Student: The target is a DUF732 domain-containing protein from the Mycobacterium ulcerans group, possibly just one domain of it: MPTHDAFLVALGKAGITYPDAARAIAAAKWICQQVNNGTQTVDVVKQVQSSNSGLQEDGAAKFTAIAANAYCPAILSGHGANPPG

The starting design is an antibody Fv: VH: EVQLQESGPSLVKPSQTLSLTCSVTGDSVTSNSWSWIRKFPGNKLEYMGYISSGGGTNYHPSLKSRISITRDTSKNQYYLQLNSVTTEDTATYYCARSNLNYWGQGTSVTVSS VL: DIVLTQSPATLSVTPGDSVSLSCRASQSVEVDLHWYQQKSHESPRLLIKYILVRQSGIPSRFSGSGSGTDFTLSINSVETEDFGMYFCQQSFELPSTFGGGTKLEIK

The two are predicted to dock like this:
């Protein structure tokens, strides 16, 4: 699947609601920027939760993981906390 | 601060019923889902089942015919009952909140004649 | 049931080494893969949820990676308190299942 479609399908499977696809995608890219800049995942999750009153901590954690899987493969590779040169 | 503590017998004879209690403090048994997990000799973990906040249960299919998970809201406790035990039920039994971020200390149960 | 296969079964290292522990699922578990530590005579301790989300109080030397069926727990510069058993767990479909564990031991 295209990246955006796979991401939105994964959110739907997880029962995670969002106002619209563009905002969900923007939040996912923001998550990637935070982690790439060295922000700890626990703090990224807290920020996602605080910005989204409908998400509990577990839902925010799952959203963060789905976003990373779709948009930040370097973070998920374990080898590429920094992008390859 | 959420704390869980298992209690019950450490030795049970084959064909009898294993009954364990989990005492919960710092949270309510009706506000979350609560699980039983066991660890066999050889470090194999098995998720046995849970009781939901609404009182519904879900059990591992291999145990469904002989497992029961119940609760007592006045004591803030939940229970494991495992019928017709065999030596293969020898394990350390853990209670845990279902998101598995809080676990009891575990209780060792040996099934032996 | 989804089978999680952890390798290696035992990993012998010196404090200060960096290590990777593998967990492979028999089918995709999407992001529903979690990691636990269990030291001798202790209960399992949740380290990481959903592949990469480190739990509060877990040192930054622990990280998780992977996707779908292939997952890794990494420990950067192992400390003496890190020795013990490590388990992966999937919560993608019932029954939830655990891997067989990796023992991290001092060389």
């Amino acid at each position: 699947m295209p990246t955006h479609d796979a991401f939105l399908v994964a959110l739907g499977k997880a029962g995670i609601t969002y106002p619209d696809a563009a905002r969900a995608i923007a939040a996912a890219k923001w998550i990637c920027q935070q982690v790439n800049n060295g922000t700890q995942t626990v703090d990224v999750v807290k920020q996602v939760q605080s910005s989204n009153s409908g998400l509990q901590e577990d839902g925010a954690a799952k959203f963060t993981a789905i976003a990373a899987n779709a948009y930040c493969p370097a973070i998920l590779s374990g080898h590429g906390a920094n992008p390859p040169g | 601060e959420v704390q869980l503590q298992e209690s019950g017998p450490s030795l049970v004879k084959p064909s009898q019923t294993l009954s364990l209690t989990c005492s919960v403090t710092g949270d309510s048994v009706t506000s979350n889902s609560w699980s039983w997990i066991r660890k066999f000799p050889g470090n194999k973990l098995e998720y046995m089942g849970y009781i939901s906040s609404g009182g519904g249960t879900n059990y591992h299919p291999s145990l469904k015919s002989r497992i029961s998970i119940t609760r007592d809201t006045s004591k803030n406790q939940y229970y494991l009952q495992l019928n017709s035990v065999t030596t293969e039920d020898t394990a350390t039994y853990y209670c845990a909140r279902s998101n598995l971020n809080y676990w009891g200390q575990g209780t060792s149960v040996t099934v032996s004649s | 049931d989804i089978v999680l296969t952890q390798s290696p079964a035992t990993l012998s290292v010196t404090p200060g080494d960096s290590v990777s522990l593998s967990c492979r699922a028999s089918q995709s578990v999407e992001v529903d893969l979690h990691w636990y530590q269990q030291k001798s005579h202790e209960s399992p301790r949740l380290l990481i949820k959903y592949i990469l989300v480190r739990q509060s109080g877990i040192p930054s030397r622990f990280s998780g990676s992977g996707s779908g069926t292939d997952f890794t727990l990494s420990i950067n510069s192992v400390e003496t308190e890190d020795f013990g058993m490590y388990f992966c767990q999937q919560s993608f479909e019932l029954p939830s299942t655990f891997g067989g564990g990796t023992k991290l031991e001092i060389k």

With the heavy chain (HC) and light chain (LC) each numbered sequentially, how does it sit?

Tutor: The structures and binding effects here all come from computation rather than measurement. The light chain meets a mostly helical surface. In CDR-L1, LC E30 and D32 form salt bridges with target K13 and K62, and LC V31 rests against a helix. CDR-L2, including LC Y50 and L52, covers target T41, V45, D58, A61, A65 and L76. From the framework, LC K49 pairs with target D58, and LC G66 makes a backbone hydrogen bond with target L76.

Student: LC L52 lies against target T41, A65 and L76, and has a backbone hydrogen bond to T41. Would ordering LC L52H give me a better binder?

Tutor: No, a far worse one is predicted, with no reliable binding pose. Histidine probably brings polar nitrogens into a largely nonpolar patch, where they lose water and gain little in return.

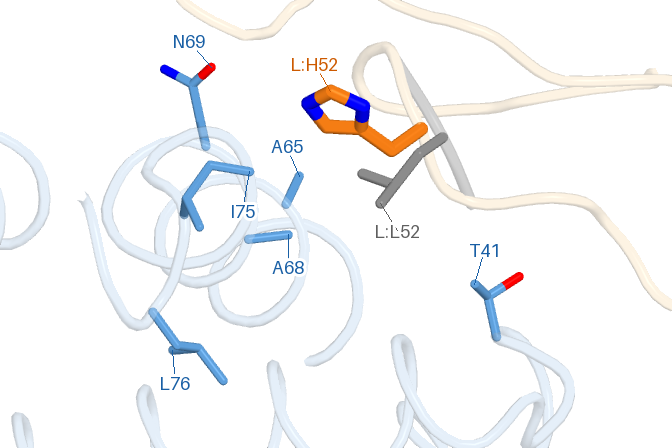
LC L52H, with the old side chain in gray, the new one in orange, and target residues including T41, A65 and L76 in blue. Throughout, dashed lines are the polar contacts of just the one model drawn; the text counts only contacts that most of the models share.

Student: LC V31 touches target K62, A65, I66 and N69. If we make LC V31I, do we lose affinity?

Tutor: No, predicted affinity is kept. Isoleucine touches the same four residues, so its extra carbon seems to fit without adding anything. The starting design remains the best design so far.

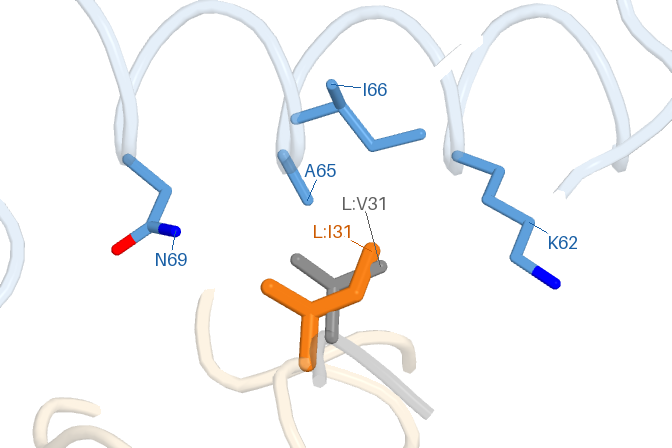
LC V31I beside target K62, A65, I66 and N69.

Student: Take LC V31T, Y50F, V53I and R54K together. Besides the contacts of LC V31, LC Y50 hydrogen bonds to target D58 and lies against D58, A61 and K62. LC V53 touches target V45 and A61, and LC R54 hydrogen bonds to target Q40 and, through backbone, T41. Is binding preserved?

Tutor: No, predicted binding is greatly reduced, and the pose becomes uncertain. Each substitution looks conservative, but phenylalanine lacks the hydroxyl that can bond to target D58, and threonine makes a nonpolar contact more polar. Either could matter, though neither is isolated.

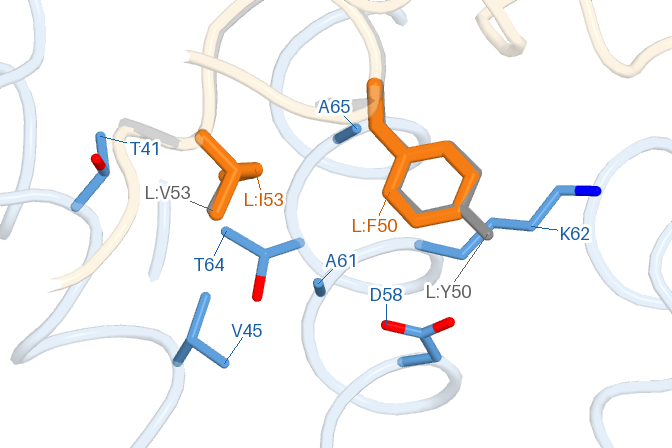
LC Y50F and V53I near target V45, D58, A61 and K62.

Student: HC N58 has no steady contact, LC V31 rests on the helix around target A65, and LC L52 lies between target T41 and L76. Is combining HC N58Y, LC V31I and LC L52Y favourable or unfavourable?

Tutor: Unfavourable in the prediction, with no dependable pose. LC V31I is neutral alone, so suspicion falls on the tyrosines, especially the one bringing a hydroxyl to the nonpolar patch. This variant cannot separate them.

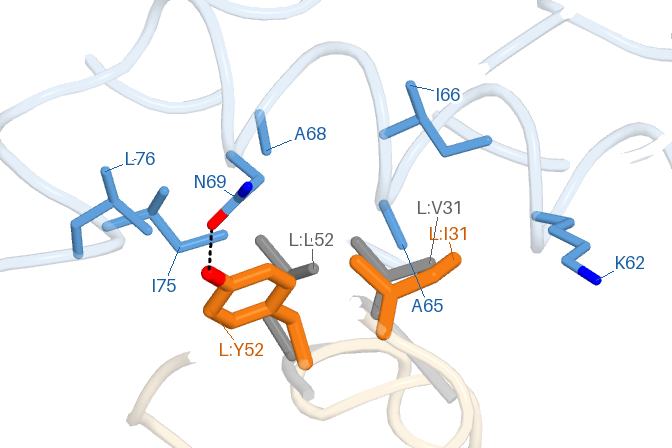
LC L52Y and V31I with target A65, I66, N69 and L76.

Student: LC E30 forms a salt bridge with target K13. Is LC E30D likely to be harmful?

Tutor: No, it is predicted to be neutral. Aspartate keeps the bridge, presumably because the flexible lysine can reach a shorter acid. The best design so far still has glutamate.

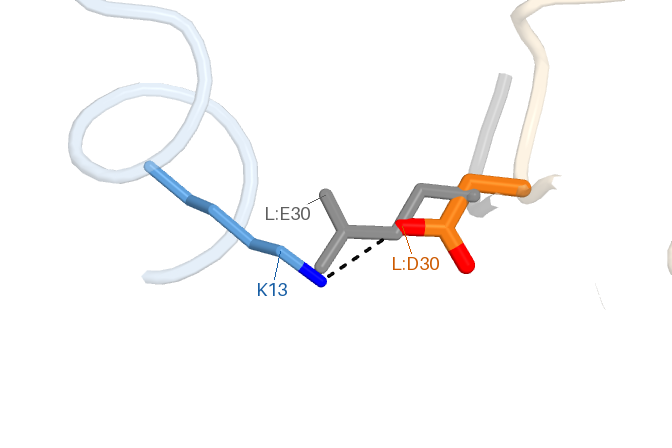
LC E30D next to target K13.

Student: LC Y50 bonds to target D58 and lies along A61 and K62. Would ordering LC Y50Q give me a better binder?

Tutor: No, the prediction is far worse, and no convincing pose emerges. Glutamine can hydrogen bond too, so what is missing is probably the ring, which offers a broad surface to the helix and holds the hydroxyl in place.

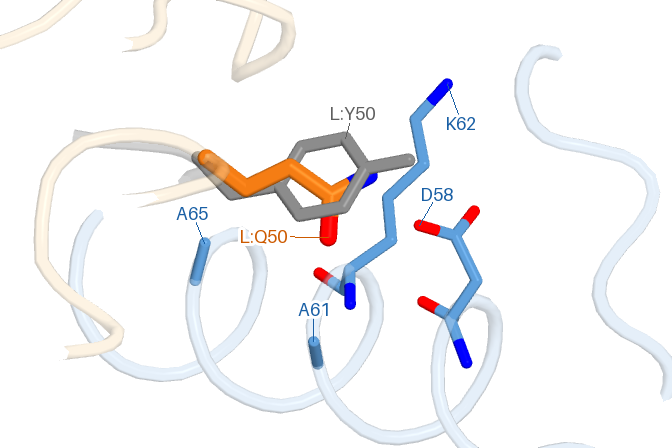
LC Y50Q laid onto the earlier design's pose, with target D58, A61, K62 and A65.

Student: LC E30, Y50 and R54 make polar contacts with target K13, D58 and Q40, respectively. If we make LC E30Q, Y50K and R54M, do we lose affinity?

Tutor: Yes, predicted affinity falls sharply, leaving the pose unresolved. Losing the tyrosine ring may be enough, given the previous variant. But glutamine also cannot form the salt bridge, and methionine lacks arginine's hydrogen bond donors, so the blame may be shared.

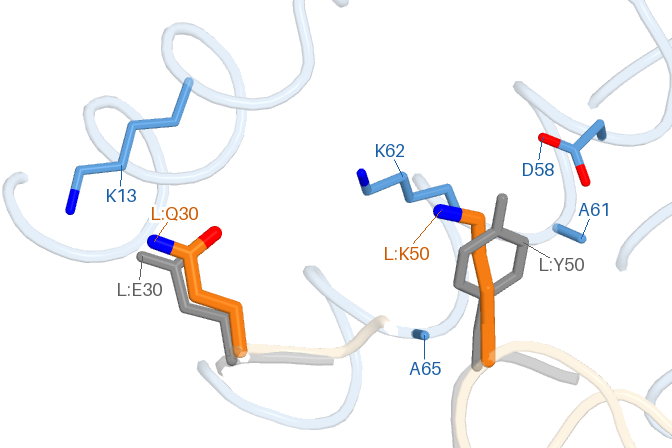
LC Y50K and E30Q laid onto the earlier design's pose, with target K13, D58 and K62.

Student: Back to LC L52, against target T41, A65 and L76. Is binding preserved in the LC L52F variant?

Tutor: Preserved and improved, by the prediction. Phenylalanine keeps those neighbours and also reaches target T64, A68, I75 and P84. The backbone hydrogen bond from this position drops out, as does the contact of LC V53 with target V45. A larger, wholly nonpolar ring apparently fills the patch well enough to outweigh both. This becomes the best design so far.

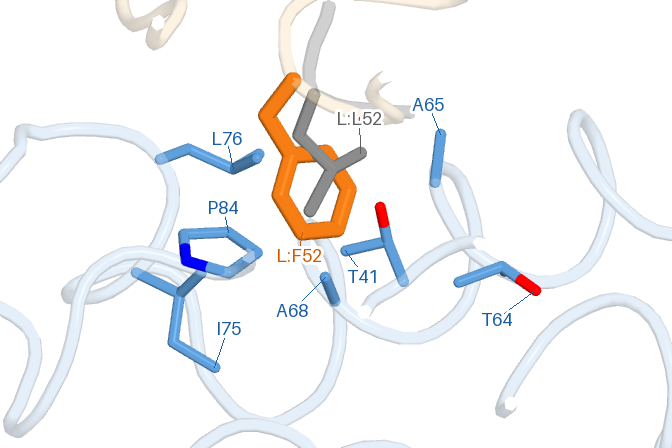
LC L52F among target T41, T64, A65, A68, I75, L76 and P84.

Student: On that design, consider HC N99T with LC D32F, R54S and F92E. HC N99 grazes target D58, and LC D32 pairs with target K62. LC R54 bonds to target Q40, T41 and now G85, while LC F92 has no steady contact. Favourable or unfavourable?

Tutor: Favourable, as modelled, and all four are carried forward. HC T99 settles against target D58, and LC F32 packs against target K62, plausibly along the lysine's hydrocarbon stem. LC S54 keeps only the backbone bond to target T41, LC E92 makes no steady contact, and LC I51 loses touch with target L76. No single substitution gets the credit, but the old salt bridge and the arginine's reach are dispensable in this combination.

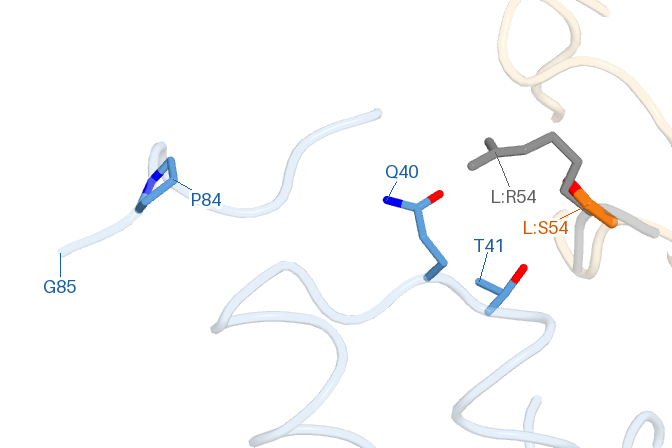
LC R54S near target Q40, T41, P84 and G85.

Student: Now LC V31 touches target A65 and N69, and LC F32 touches target K62. HC N32 and LC S56 only brush target Q56 and V42, respectively. Is HC N32D with LC V31D, F32L and S56R likely to be harmful?

Tutor: Yes, very harmful in the prediction, with no trustworthy pose. Aspartate at LC 31 would press a charge against a small nonpolar spot. That is a plausible cause, though the other three substitutions may contribute.

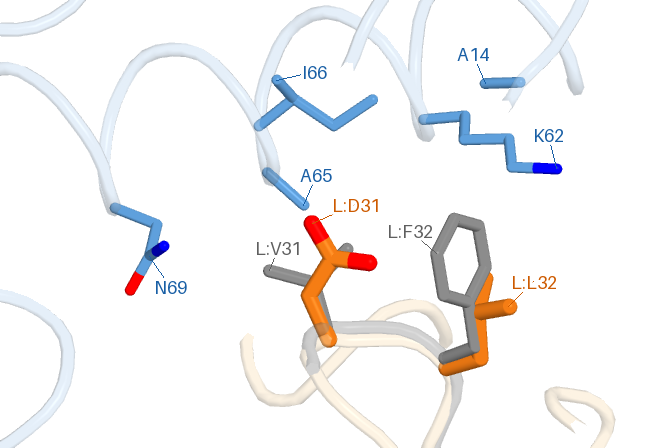
LC V31D and F32L with target A14, K62, A65, I66 and N69.

Student: LC V31, Y50 and F52 all touch target A65, with the two rings spanning target D58 to L76, and LC S56 skims target V42. Would ordering LC V31M, Y50Q, F52L and S56W together give me a better binder?

Tutor: No, a much weaker one is expected, and its placement is uncertain. It repeats the damaging LC Y50Q and undoes the helpful LC L52F. Losing both rings could explain the result, so we learn little about the methionine or tryptophan.

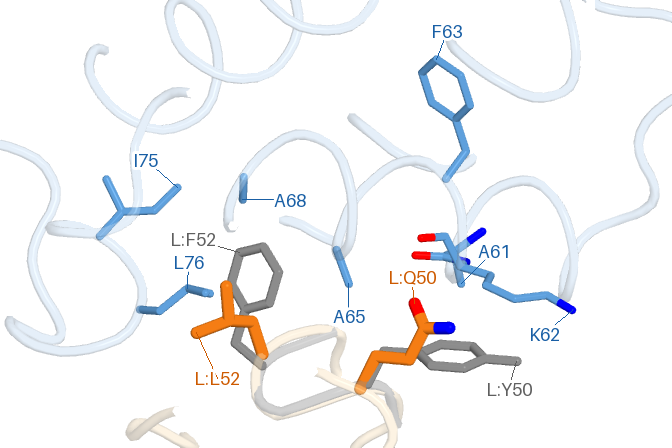
LC F52L and Y50Q laid onto the earlier design's pose, with target A61, K62, A65, I75 and L76.

Student: LC S96, in CDR-L3, has no steady target contact. If we make LC S96Y, do we lose affinity?

Tutor: No, we are predicted to gain it, and this becomes the best design so far. The tyrosine has no steady contact either, so the interface does not explain the gain. It might support neighbouring loops, but that is a guess.

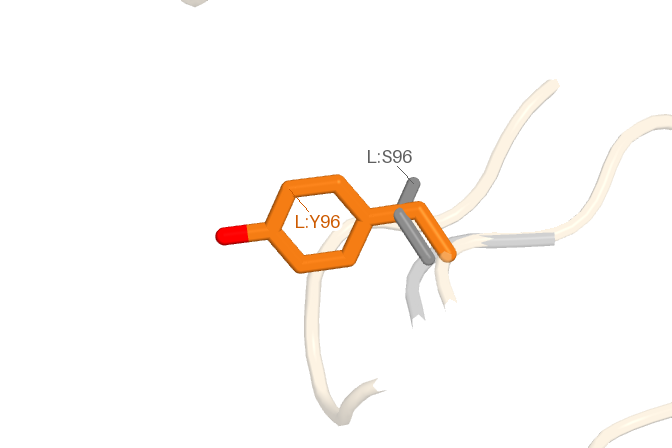
LC S96Y, with no target residue close enough to be drawn.

Student: HC V29, in CDR-H1, also has no lasting contact. Is binding preserved with HC V29I?

Tutor: Yes, predicted binding is essentially preserved. Isoleucine stays clear of the target too, and so similar a side chain probably changes little. Valine is retained.

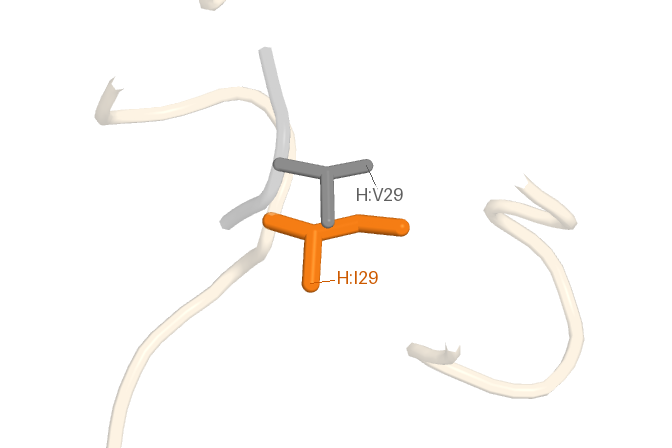
HC V29I, with no target residue near enough to be shown.

Student: HC G54, HC N101 and LC L94 all lack steady contacts. Is combining HC G54D, HC N101D and LC L94E favourable or unfavourable?

Tutor: The prediction is favourable, and all three join the best design so far. None of the new acids touches the target steadily. Longer-range electrostatics or loop shape could be involved, but the contacts reveal neither the cause nor which substitution matters.

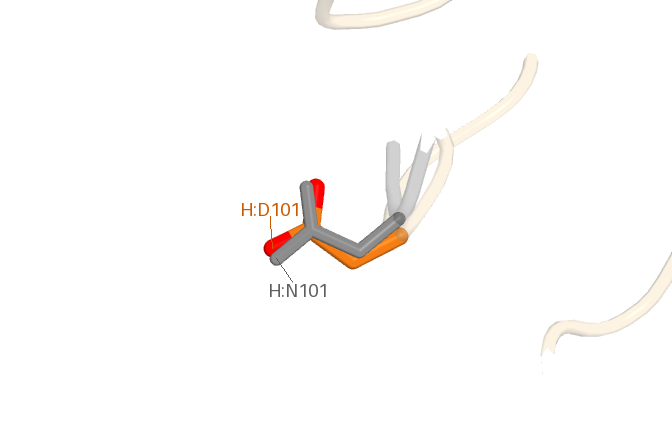
HC N101D, with no target residue close enough to appear.

Student: LC F52 now packs against target T41, A65, A68, I75 and L76. Is LC F52Y likely to be harmful?

Tutor: Yes, it is predicted to be severely harmful. Tyrosine gains a hydrogen bond to target N69 and a backbone bond to T41, while LC V31 and V53 pick up target I66 and V45. Yet the ring no longer packs on T41 or L76, and LC I51, which had regained L76, loses it too. Accommodating the hydroxyl probably shifts the ring out of its nonpolar seat, at a cost the new bonds do not repay.

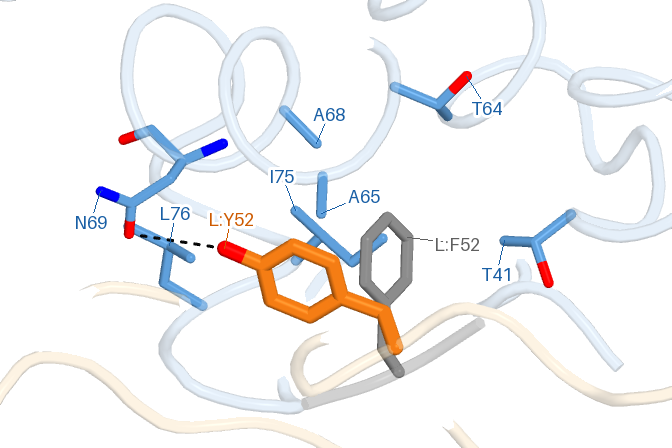
LC F52Y with target T41, A65, A68, N69, I75 and L76.

Student: HC N32 brushes target Q56, and LC K49 pairs with target E57 and D58 while touching A61. LC Y50 bonds to target D58 and covers the helix, and LC S54 has a backbone bond to target T41. Would ordering HC N32S with LC K49R, Y50K and S54R give me a better binder?

Tutor: No, it is computed to be far worse, with no settled pose. Lysine at LC 50 might pair with target D58, but it cannot reproduce the ring's packing and would sit near the positive target K62. That is the likeliest cause, although this variant does not isolate it.

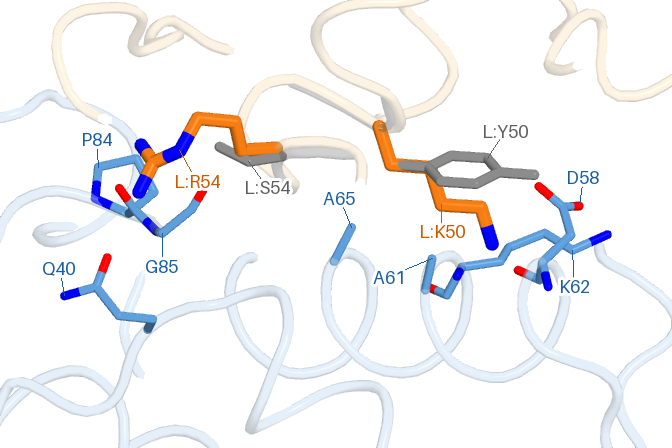
LC Y50K and S54R laid onto the earlier design's pose, with target Q40, D58, K62 and G85.

Student: Which design is best overall?

Tutor: The one carrying HC G54D, N99T and N101D with LC D32F, L52F, R54S, F92E, L94E and S96Y. It is predicted to bind far better than the start, with a confidently modelled interface.

Its sequences are: VH: EVQLQESGPSLVKPSQTLSLTCSVTGDSVTSNSWSWIRKFPGNKLEYMGYISSDGGTNYHPSLKSRISITRDTSKNQYYLQLNSVTTEDTATYYCARSTLDYWGQGTSVTVSS VL: DIVLTQSPATLSVTPGDSVSLSCRASQSVEVFLHWYQQKSHESPRLLIKYIFVSQSGIPSRFSGSGSGTDFTLSINSVETEDFGMYFCQQSEEEPYTFGGGTKLEIK

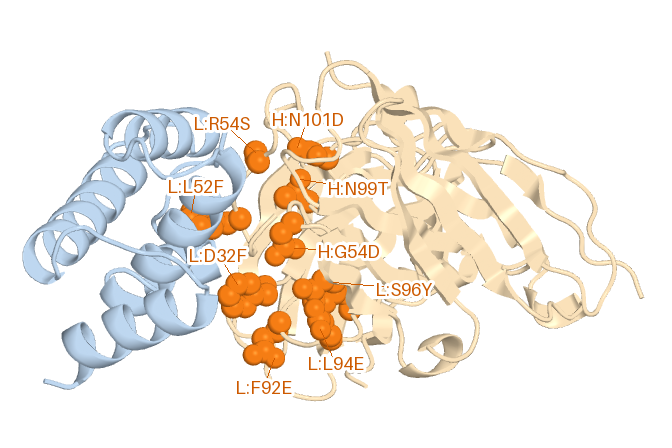
The final complex, with the target in pale blue, the binder in pale orange, and side chains that differ from the start as orange spheres.

Student: So what does this target want from a binder?

Tutor: The predictions favour two aromatic anchors in CDR-L2. LC 52 does best as phenylalanine, filling the patch formed by target T41, A65, A68, I75 and L76. LC 50 favours tyrosine, which lies along the helix and bonds to target D58. Every replacement there fares poorly, though only glutamine is tested alone.

Around them, the favoured design has a nonpolar branched residue at LC 31 and an acid at LC 30 facing target K13, where either length serves. LC K49 pairs with target E57 and D58, but is never changed alone. LC F32 against target K62 and HC T99 against target D58 are supported only as part of a group. LC Y96 and the added acids, taken as sets, accompany predicted gains without steady contacts.

The predictions argue against histidine or tyrosine at LC 52, against losing the ring at LC 50 and, more tentatively, against a charge at LC 31. In the nonpolar patch, they favour close packing over an extra hydrogen bond.